An aspartate in a loop, set beside a helix rich in lysine and arginine, marks the site on shikimate kinase from Flavobacteriaceae against which this nanobody is designed. All structures and effects on binding described here come from computation, and none has been measured.

Target sequence: MKIVLIGYMGSGKSSVGNKLAEVLKIPFKDMDAEIEKNEGISISKIFSEKGEIYFRKVENRVLKKILTQSEAFVLATGGGTPCYGDSMDFILEQDDVVTVYLKTPLEVLTMRLFSEKENRPLLTHLKTEEDLNDFIRKHLFERGFYYNQSEMIIDVGSEKIVKTVEKILLKLF

Starting nanobody: QVQLVESGGGLVQVGGSLRLSCVVSGSIFSTSNVGWYRQAPGKRREMVADIDDDGYTYYAGSVKGRFTISRDNAKKTSYLQMNNVKPEDTGVYYCRLANVTSYWGQGTQVTVSS

This is the structural model for those sequences.
């Protein structure tokens, strides 16, 4: 069984995924790390040297390479991973994959990302929480089309990571 | 509008070979990914092979080394070469054309007999 975590930036995919993988005693994989491993350079360098179209093609190829392995794992995707090309459709057509959307309320995402916006180039120009909230609302509306196709949707609040992992485990078993 | 027609299925002996074809009507072939899927009676449809528009290929572990997917953009056709077939390869084989969404063919039956 492969468990694919889907959700917006700030939803906790890496933290939840790492803990879930630990509990299940299977490997944890991160799409950004796997892309960098495959390309031998950082994601920011891929964008600057080869552009976004190239990045999205590499992302799709790395995703397919990972999902066609025979082993079990937990995979944390990037916020954009399911939103381009045939990636979401391909994920859903794999018979050994379970998709889990970490659905985090807009208010929670706004609060988390506002405190972290200086570390996220897409967000640094947004000066107020209201500006950030509006940006996230529009962006999440567009991406929600893909996220909501997930087989399991977990409503995530401000609760601790362990509680989110427990919710996932209860629905898996 | 977009139509996919699989052909080349039939009866094949264990250890034998068979080549499947998927002919696509429509201009989107050259910019789309092509997949081959199969379904045995009473089982879920499973991925067999995938080839992207740049020619990168991916295989299910059960067919790796035995099957080869290819594409000919000029003929708007994908091929699945099946070598050293096994009884578990029996099923209906479907062609999938995908970009953001998928188009599926009607399927072609492959039966592996001893």
């Amino acid at each position: 069984m492969k468990i694919v975590l889907i959700g917006y930036m700030g939803s906790g995919k890496s933290s939840v995924g790492n803990k879930l993988a630990e509990v299940l005693k299977i490997p944890f994989k991160d799409m950004d790390a796997e892309i960098e491993k495959n390309e031998g350079i950082s994601i920011s360098k891929i964008f600057s040297e080869k552009g976004e179209i190239y990045f999205r093609k590499v992302e799709n190829r790395v995703l397919k390479k990972i999902l066609t392995q025979s082993e079990a794992f937990v995979l944390a995707t990037g916020g954009g991973t399911p939103c381009y090309g045939d990636s979401m459709d391909f994920i859903l057509e794999q018979d050994d994959v379970v998709t889990v959307y970490l659905k985090t309320p807009l208010e929670v995402l706004t609060m988390r990302l506002f405190s972290e916006k200086e570390n996220r180039p897409l967000l640094t120009h947004l000066k107020t929480e209201e500006d950030l909230n509006d940006f996230i609302r529009k962006h999440l509306f567009e991406r929600g089309f893909y996220y909501n196709q997930s087989e399991m949707i977990i409503d995530v609040g401000s609760e601790k990571i362990v509680k989110t992992v427990e919710k996932i485990l209860l629905k898996l078993f | 509008q977009v139509q996919l027609v699989e052909s080349g299925g039939g009866l094949v002996q264990v250890g034998g070979s068979l080549r499947l074809s998927c002919v696509v009507s429509g201009s989107i072939f050259s910019t789309s990914n092509v997949g081959w899927y199969r379904q045995a009676p009473g089982k879920r449809r499973e991925m067999v092979a995938d080839i992207d528009d740049d020619g990168y290929t991916y295989y299910a572990g059960s067919v790796k080394g035995r099957f080869t997917i290819s594409r000919d953009n000029a003929k708007k056709t994908s091929y699945l070469q099946m070598n050293n077939v096994k009884p578990e390869d029996t099923g209906v084989y479907y062609c999938r054309l995908a970009n953001v969404t998928s188009y599926w063919g009607q399927g072609t039956q492959v039966t592996v007999s001893s």

Residues are numbered sequentially along each chain, without an antibody numbering scheme. The target's aspartate, D86, meets the nanobody's N33 in CDR1 and R96, A98 and N99 in CDR3. The basic helix presents K57, R61, K64 and K65 to CDR2, which answers with D50, D52, D53, D54, Y56 and Y58. Framework residues cover the target's F90 and E93. Each trial is compared with the parent sequence, the best design up to that point.

## Trial 1: positions 52 and 99

D52→Q/N99→E gives a large predicted loss, with no reliable binding pose. In the parent, D52 forms a salt bridge with the target's R61, and N99 makes a backbone-to-backbone hydrogen bond with its D86. Glutamine removes the charge that complements R61, while glutamate brings a negative charge toward D86. Either could be responsible, and neither is kept.

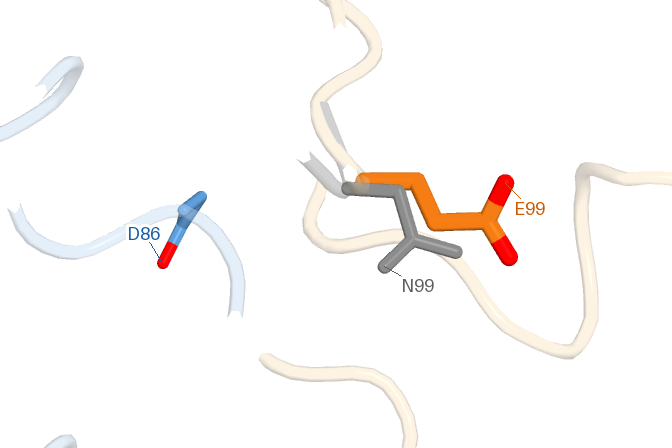
N99→E overlaid on the parent pose near D86, with the old side chain in gray, the new one in orange and the target in blue. Here and below, any dashes link polar atoms that lie close in one sampled model; the discussion ignores those that don't recur across predictions.

## Trial 2: position 99

N99→Y is predicted to impair binding. The backbone hydrogen bond to the target's D86 disappears, and the tyrosine only grazes G85. Because that bond belongs to the main chain, the ring probably acts indirectly, by shifting CDR3. N99 stays.

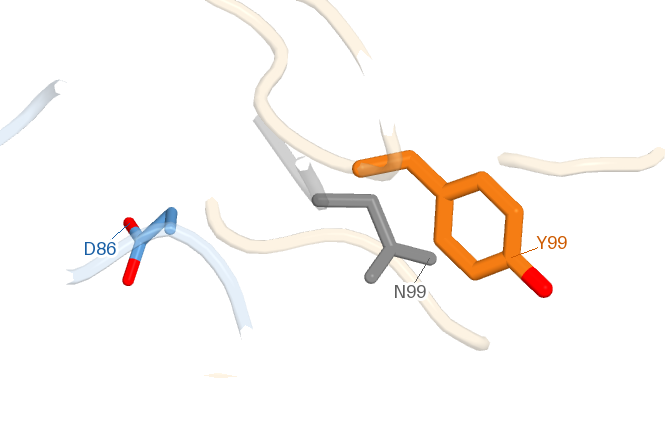
N99→Y beside the target's D86.

## Trial 3: positions 52 and 96

With D52→V/R96→N, predicted affinity falls steeply and the model cannot place the nanobody with confidence. The parent's D52 pairs with the target's R61, and its R96 with the target's D86. Neutral replacements can sustain neither salt bridge, although their separate costs are unknown. The pair is discarded.

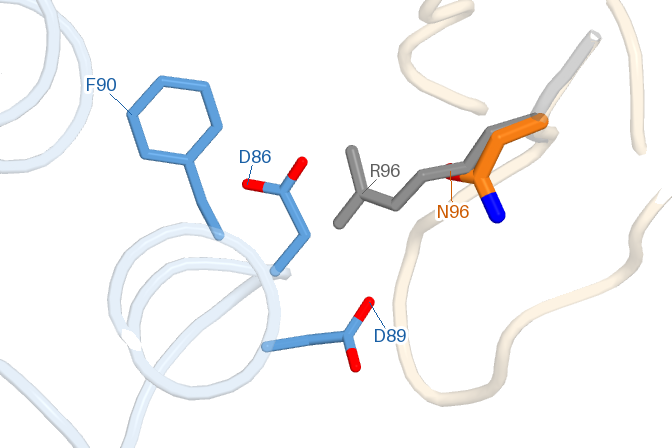
R96→N superimposed on the parent pose, with the target's D86, D89 and F90.

## Trial 4: positions 58 and 96

Y58→R/R96→L brings a large predicted loss and leaves no dependable pose. Y58 in CDR2 had rested against the target's R61, K64 and K65, where an arginine would face like charges. Leucine, for its part, cannot replace the salt bridge from R96 to the target's D86. Both are plausible causes, and the parent stands.

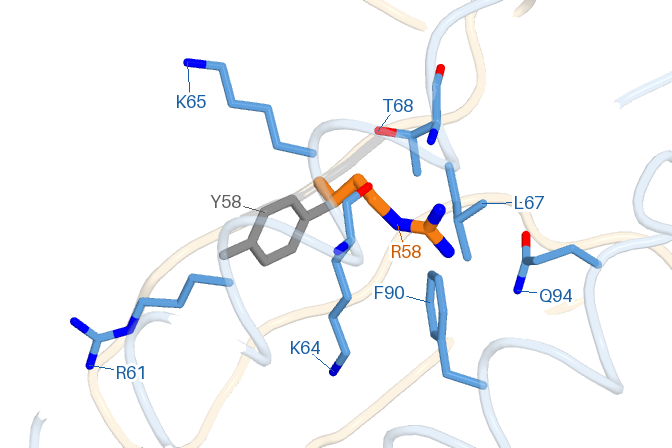
Y58→R overlaid on the parent pose, near target residues including R61, K64 and K65.

## Trial 5: position 58

Y58→L is predicted to improve binding. Leucine gives up the tyrosine's contact with the target's R61 but still lies against K64 and K65, whose long hydrocarbon stems can accommodate a nonpolar neighbor.

The framework contacts also rearrange. The nanobody's M47 reaches T68, R45 trades its salt bridge with E93 for a backbone hydrogen bond to D95, and E46 no longer sits close to the like-charged D95. Less favorably, Y37 loses its packing on E93 and R96 approaches K64. The gain may reflect this wider adjustment as much as the leucine itself. L58 enters the parent sequence.

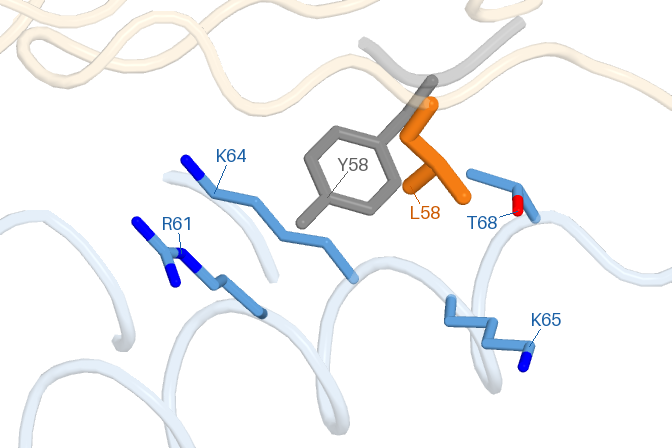
Y58→L with the target's R61, K64, K65 and T68.

## Trial 6: position 33

N33→D sharply reduces predicted binding. The CDR1 asparagine had hydrogen-bonded to the target's D86. Aspartate gains a salt bridge with K64 but places a negative charge next to D86, and the nanobody's D50 loses its own bridge to K64. Meanwhile D52 picks up a bridge to K57 as D54 loses one. The new pairings thus seem merely to displace old ones while adding repulsion, and N33 is retained.

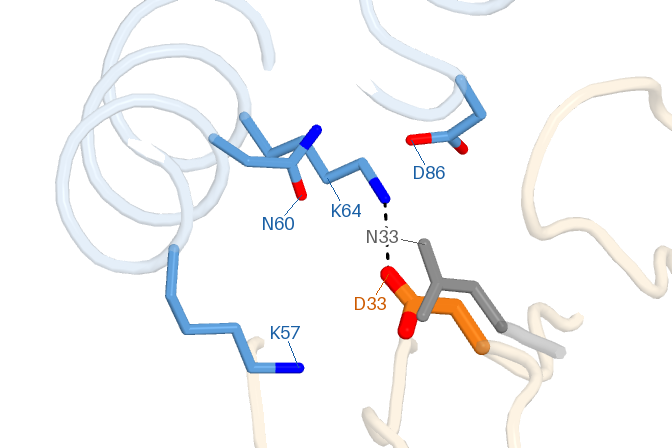
N33→D among the target's K57, N60, K64 and D86.

## Trial 7: position 54

For D54→Y, the predicted loss is large, and no credible pose emerges. D54 in CDR2 forms salt bridges with the target's K57 and R61. A bulky, neutral ring offers no such charge pairing, which suggests that this end of the helix needs an acidic partner. The change is dropped.

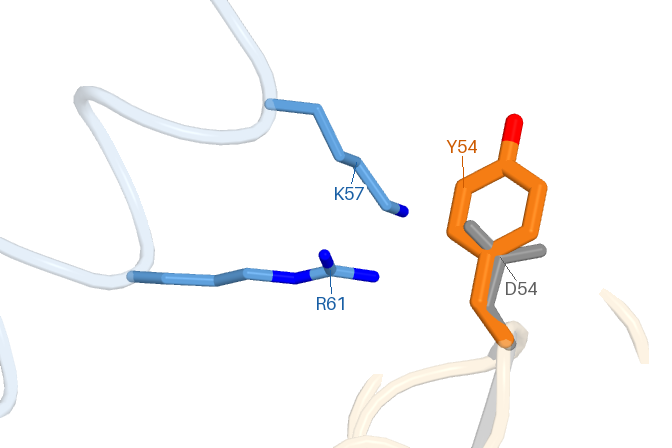
D54→Y laid onto the parent pose beside the target's K57 and R61.

## Trial 8: position 58

L58→W is predicted to impair binding severely, leaving the pose uncertain. Leucine fits against the target's K64 and K65, as tyrosine did before it. An aromatic ring is therefore acceptable, but the broader indole may be too large for the space. Leucine remains.

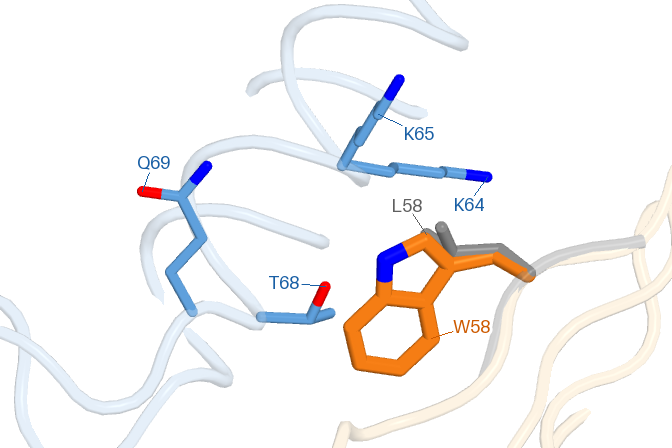
L58→W superimposed on the parent pose, with the target's K64, K65, T68 and Q69.

## Trial 9: position 58

Predicted affinity falls with L58→E. Glutamate still lies against the target's K64 and K65, yet forms no salt bridge with either. Elsewhere, the nanobody's D50 comes close to the like-charged D86, and R45 loses its backbone hydrogen bond to D95. Position 58 appears to use the stems of the lysines more than their charged tips, so the acid may pay for burial with little return. It is not adopted.

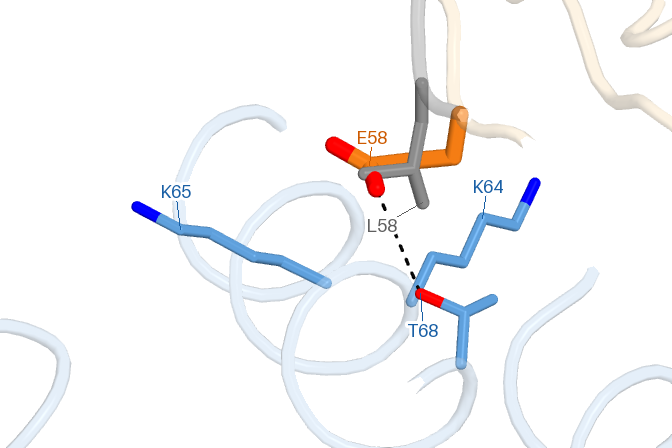
L58→E against the target's K64, K65 and T68.

## Trial 10: position 100

V100→P yields a predicted gain. Valine in CDR3 only brushed the target's G85 and D89, whereas proline sits against G85. Glycine leaves its backbone exposed to a compact ring, and proline may also stiffen CDR3 in a suitable shape. The gain comes despite the loss of hydrogen bonds from N99 to the backbone of D86 and from R44 to that of D95. P100 is carried forward.

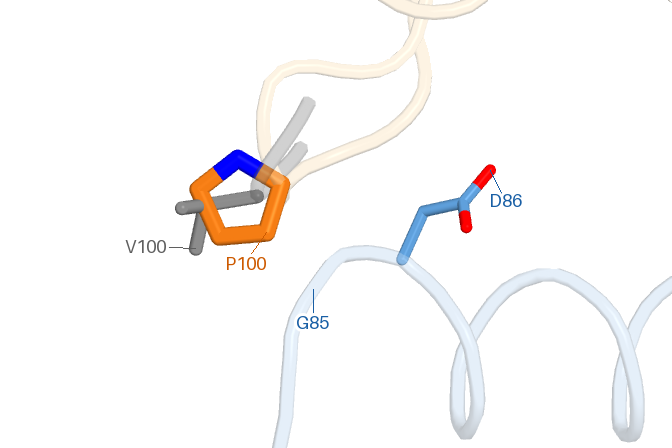
V100→P next to the target's G85 and D86.

## Trial 11: position 101

After T101→Y, predicted binding is essentially unchanged. Threonine makes only glancing contact with the target's D89, and tyrosine adds an equally faint one with F145, while the nanobody's R44 regains its hydrogen bond to the backbone of D95. This CDR3 position seems to lie at the edge of the interface, and the parent keeps T101.

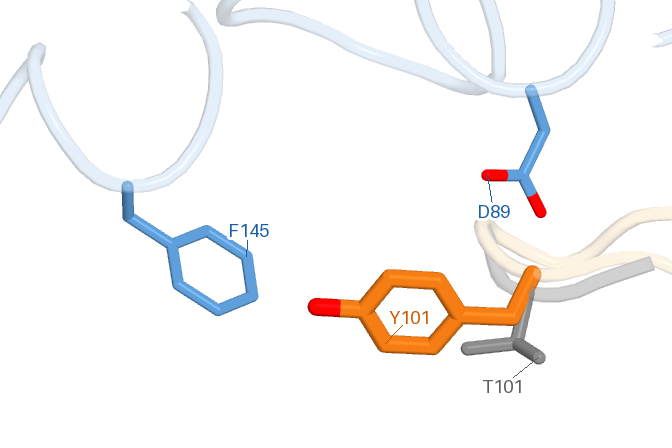
T101→Y with the target's D89 and F145.

## Trial 12: position 56

Y56→Q causes a large predicted loss, with no trustworthy pose. The CDR2 tyrosine lies against the target's R61. An aromatic face suits the flat, charged guanidinium group of arginine, and a flexible glutamine probably cannot supply the same support. Y56 is preserved.

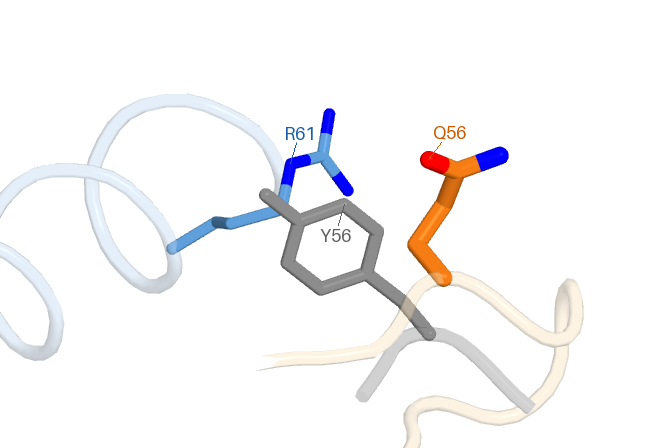
Y56→Q at the target's R61.

## Trial 13: positions 56 and 58

Under Y56→K/L58→T, predicted binding is greatly reduced and the nanobody again finds no settled placement. Lysine replaces the ring on the target's R61 with a like charge, while threonine offers less nonpolar surface where leucine covered K64, K65 and T68. Losing Y56 could suffice, given the preceding trial, but these changes are not separated. Neither is retained.

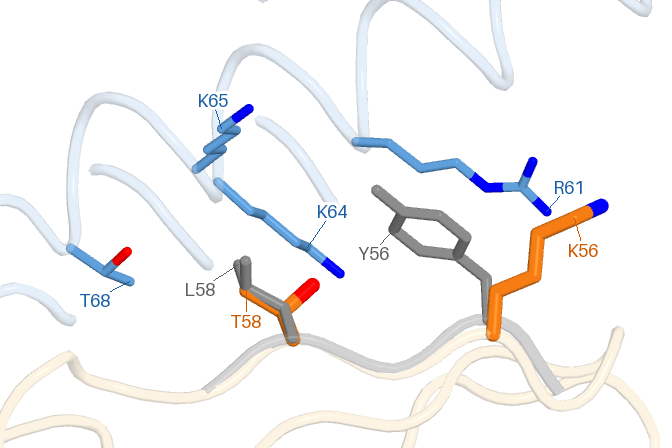
Y56→K/L58→T overlaid on the parent pose, with the target's R61, K64, K65 and T68.

## Trial 14: position 52

D52→G lowers predicted affinity substantially, and no convincing pose remains. Glycine removes the salt bridge to the target's R61 and may also loosen CDR2. Since the change is made alone, it points to D52 itself as important, in line with the earlier paired replacements. The aspartate stays.

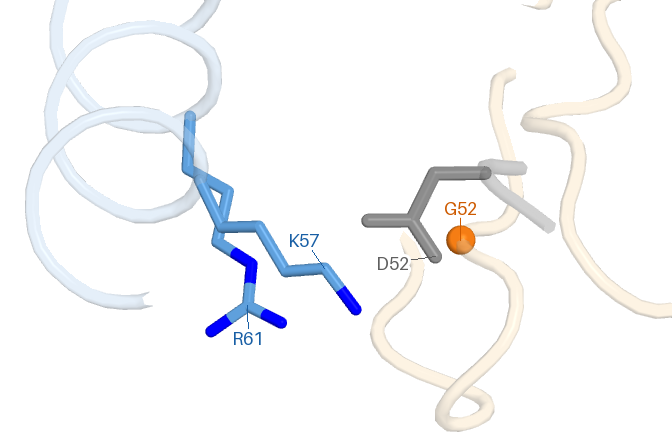
D52→G near the target's K57 and R61.

## Trial 15: positions 52 and 96

D52→Q/R96→K produces a large predicted loss. Glutamine touches and hydrogen-bonds to the target's R61, but the salt bridge is gone. Lysine preserves the bridges that R96 now makes to D86 and E93, though it no longer packs against E93. The nanobody also loses hydrogen bonds from N33 to D86, Y37 to Q94 and R45 to D95, while Y37 gains one to E93 and M47 meets F90. The missing charge at 52 is a likely cause, but lysine may contribute, and both changes are set aside.

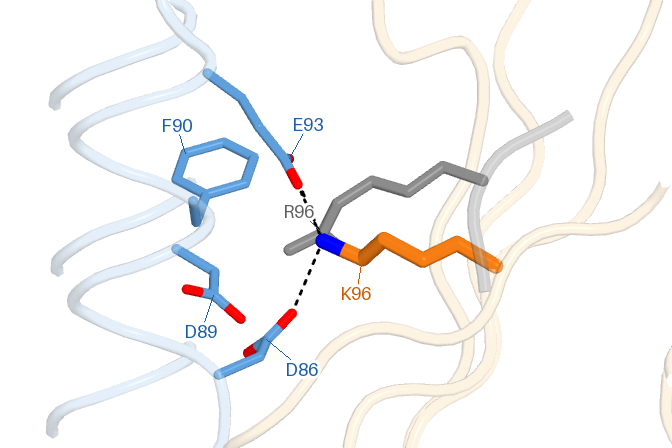
R96→K with the target's D86, D89, F90 and E93.

## Trial 16: positions 53 and 58

With D53→S/L58→Y, predicted affinity rises. Serine gives up the salt bridge from D53 to the target's K57 and makes no lasting contact. The restored tyrosine leaves T68 but again spans R61, K64 and K65. In the framework, Y37 packs against E93 and R44 replaces R45 in hydrogen bonding to D95, although E46 returns close to that acid.

Leucine was preferred to tyrosine in trial 5, so the gain may come from serine thinning a crowded run of aspartates, or from tyrosine suiting the altered background. The contacts do not decide between these readings. Both changes join the parent sequence.

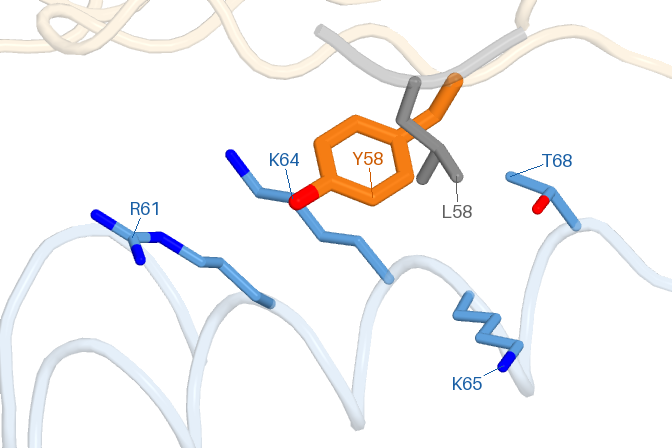
L58→Y against the target's R61, K64, K65 and T68.

## Trial 17: position 100

P100→I is predicted to impair binding strongly. Proline's packing on the target's G85 gives way to faint contacts with G85, D89 and Y146. The nanobody's R96 and S102 lose their polar links to E93, even as R45 pairs with E93, N99 bonds to D86 and S102 to D89. As with valine, a branched side chain seems to fit G85 less well than the ring, though the contacts do not fully explain the size of the loss. Proline is kept.

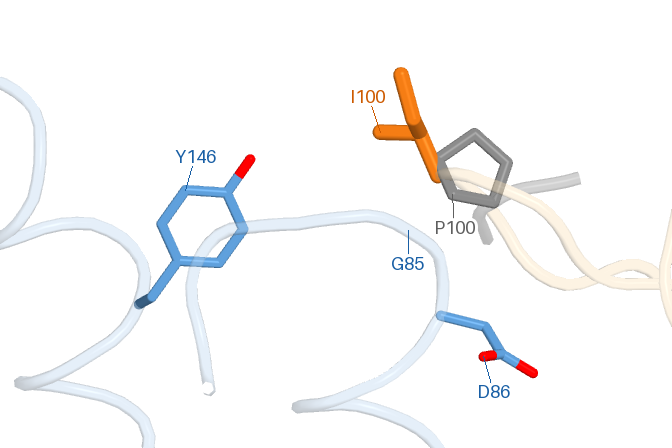
P100→I with the target's G85, D86 and Y146.

## The resulting design

The best design is that of trial 16. It differs from the start by D53→S/V100→P, position 58 having returned to tyrosine. Its modelled interface is confident, and its predicted binding is much improved over the start.

Final nanobody: QVQLVESGGGLVQVGGSLRLSCVVSGSIFSTSNVGWYRQAPGKRREMVADIDSDGYTYYAGSVKGRFTISRDNAKKTSYLQMNNVKPEDTGVYYCRLANPTSYWGQGTQVTVSS

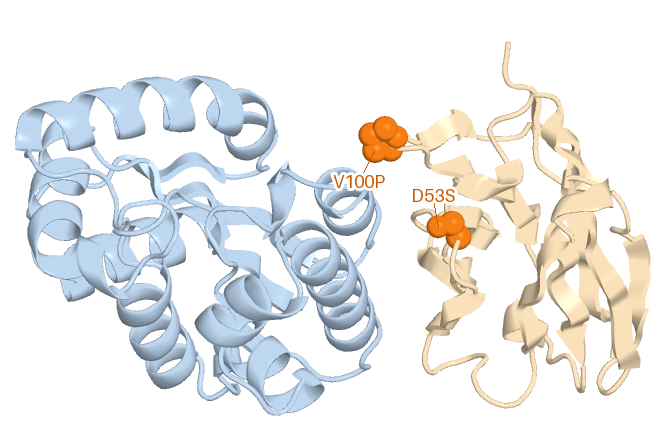
The final complex, with the target in pale blue, the nanobody in pale orange and the side chains that differ from the start as orange spheres.

Along the target's basic helix, the predictions favor a binder with acids at 52 and 54 to pair with R61 and K57, an aromatic ring at 56 against R61, and tyrosine or leucine at 58 across K64 and K65. The acid at 53 appears dispensable. At the target's D86 loop, they favor a neutral hydrogen-bond donor at 33, asparagine over tyrosine at 99, and proline at 100 against G85. Arginine at 96 bridges D86 and E93 and seems worth keeping, although it is never changed alone. The binder's D50 and its framework residues Y37, R44, M47 and W104 complete the modelled interface but are untested, while 101 tolerates a larger side chain without benefit.

The predictions argue against neutralizing 52 or 54, removing the ring at 56, placing tryptophan or glutamate at 58, putting an acid at 33 beside the target's D86, or exchanging the proline at 100 for a branched side chain.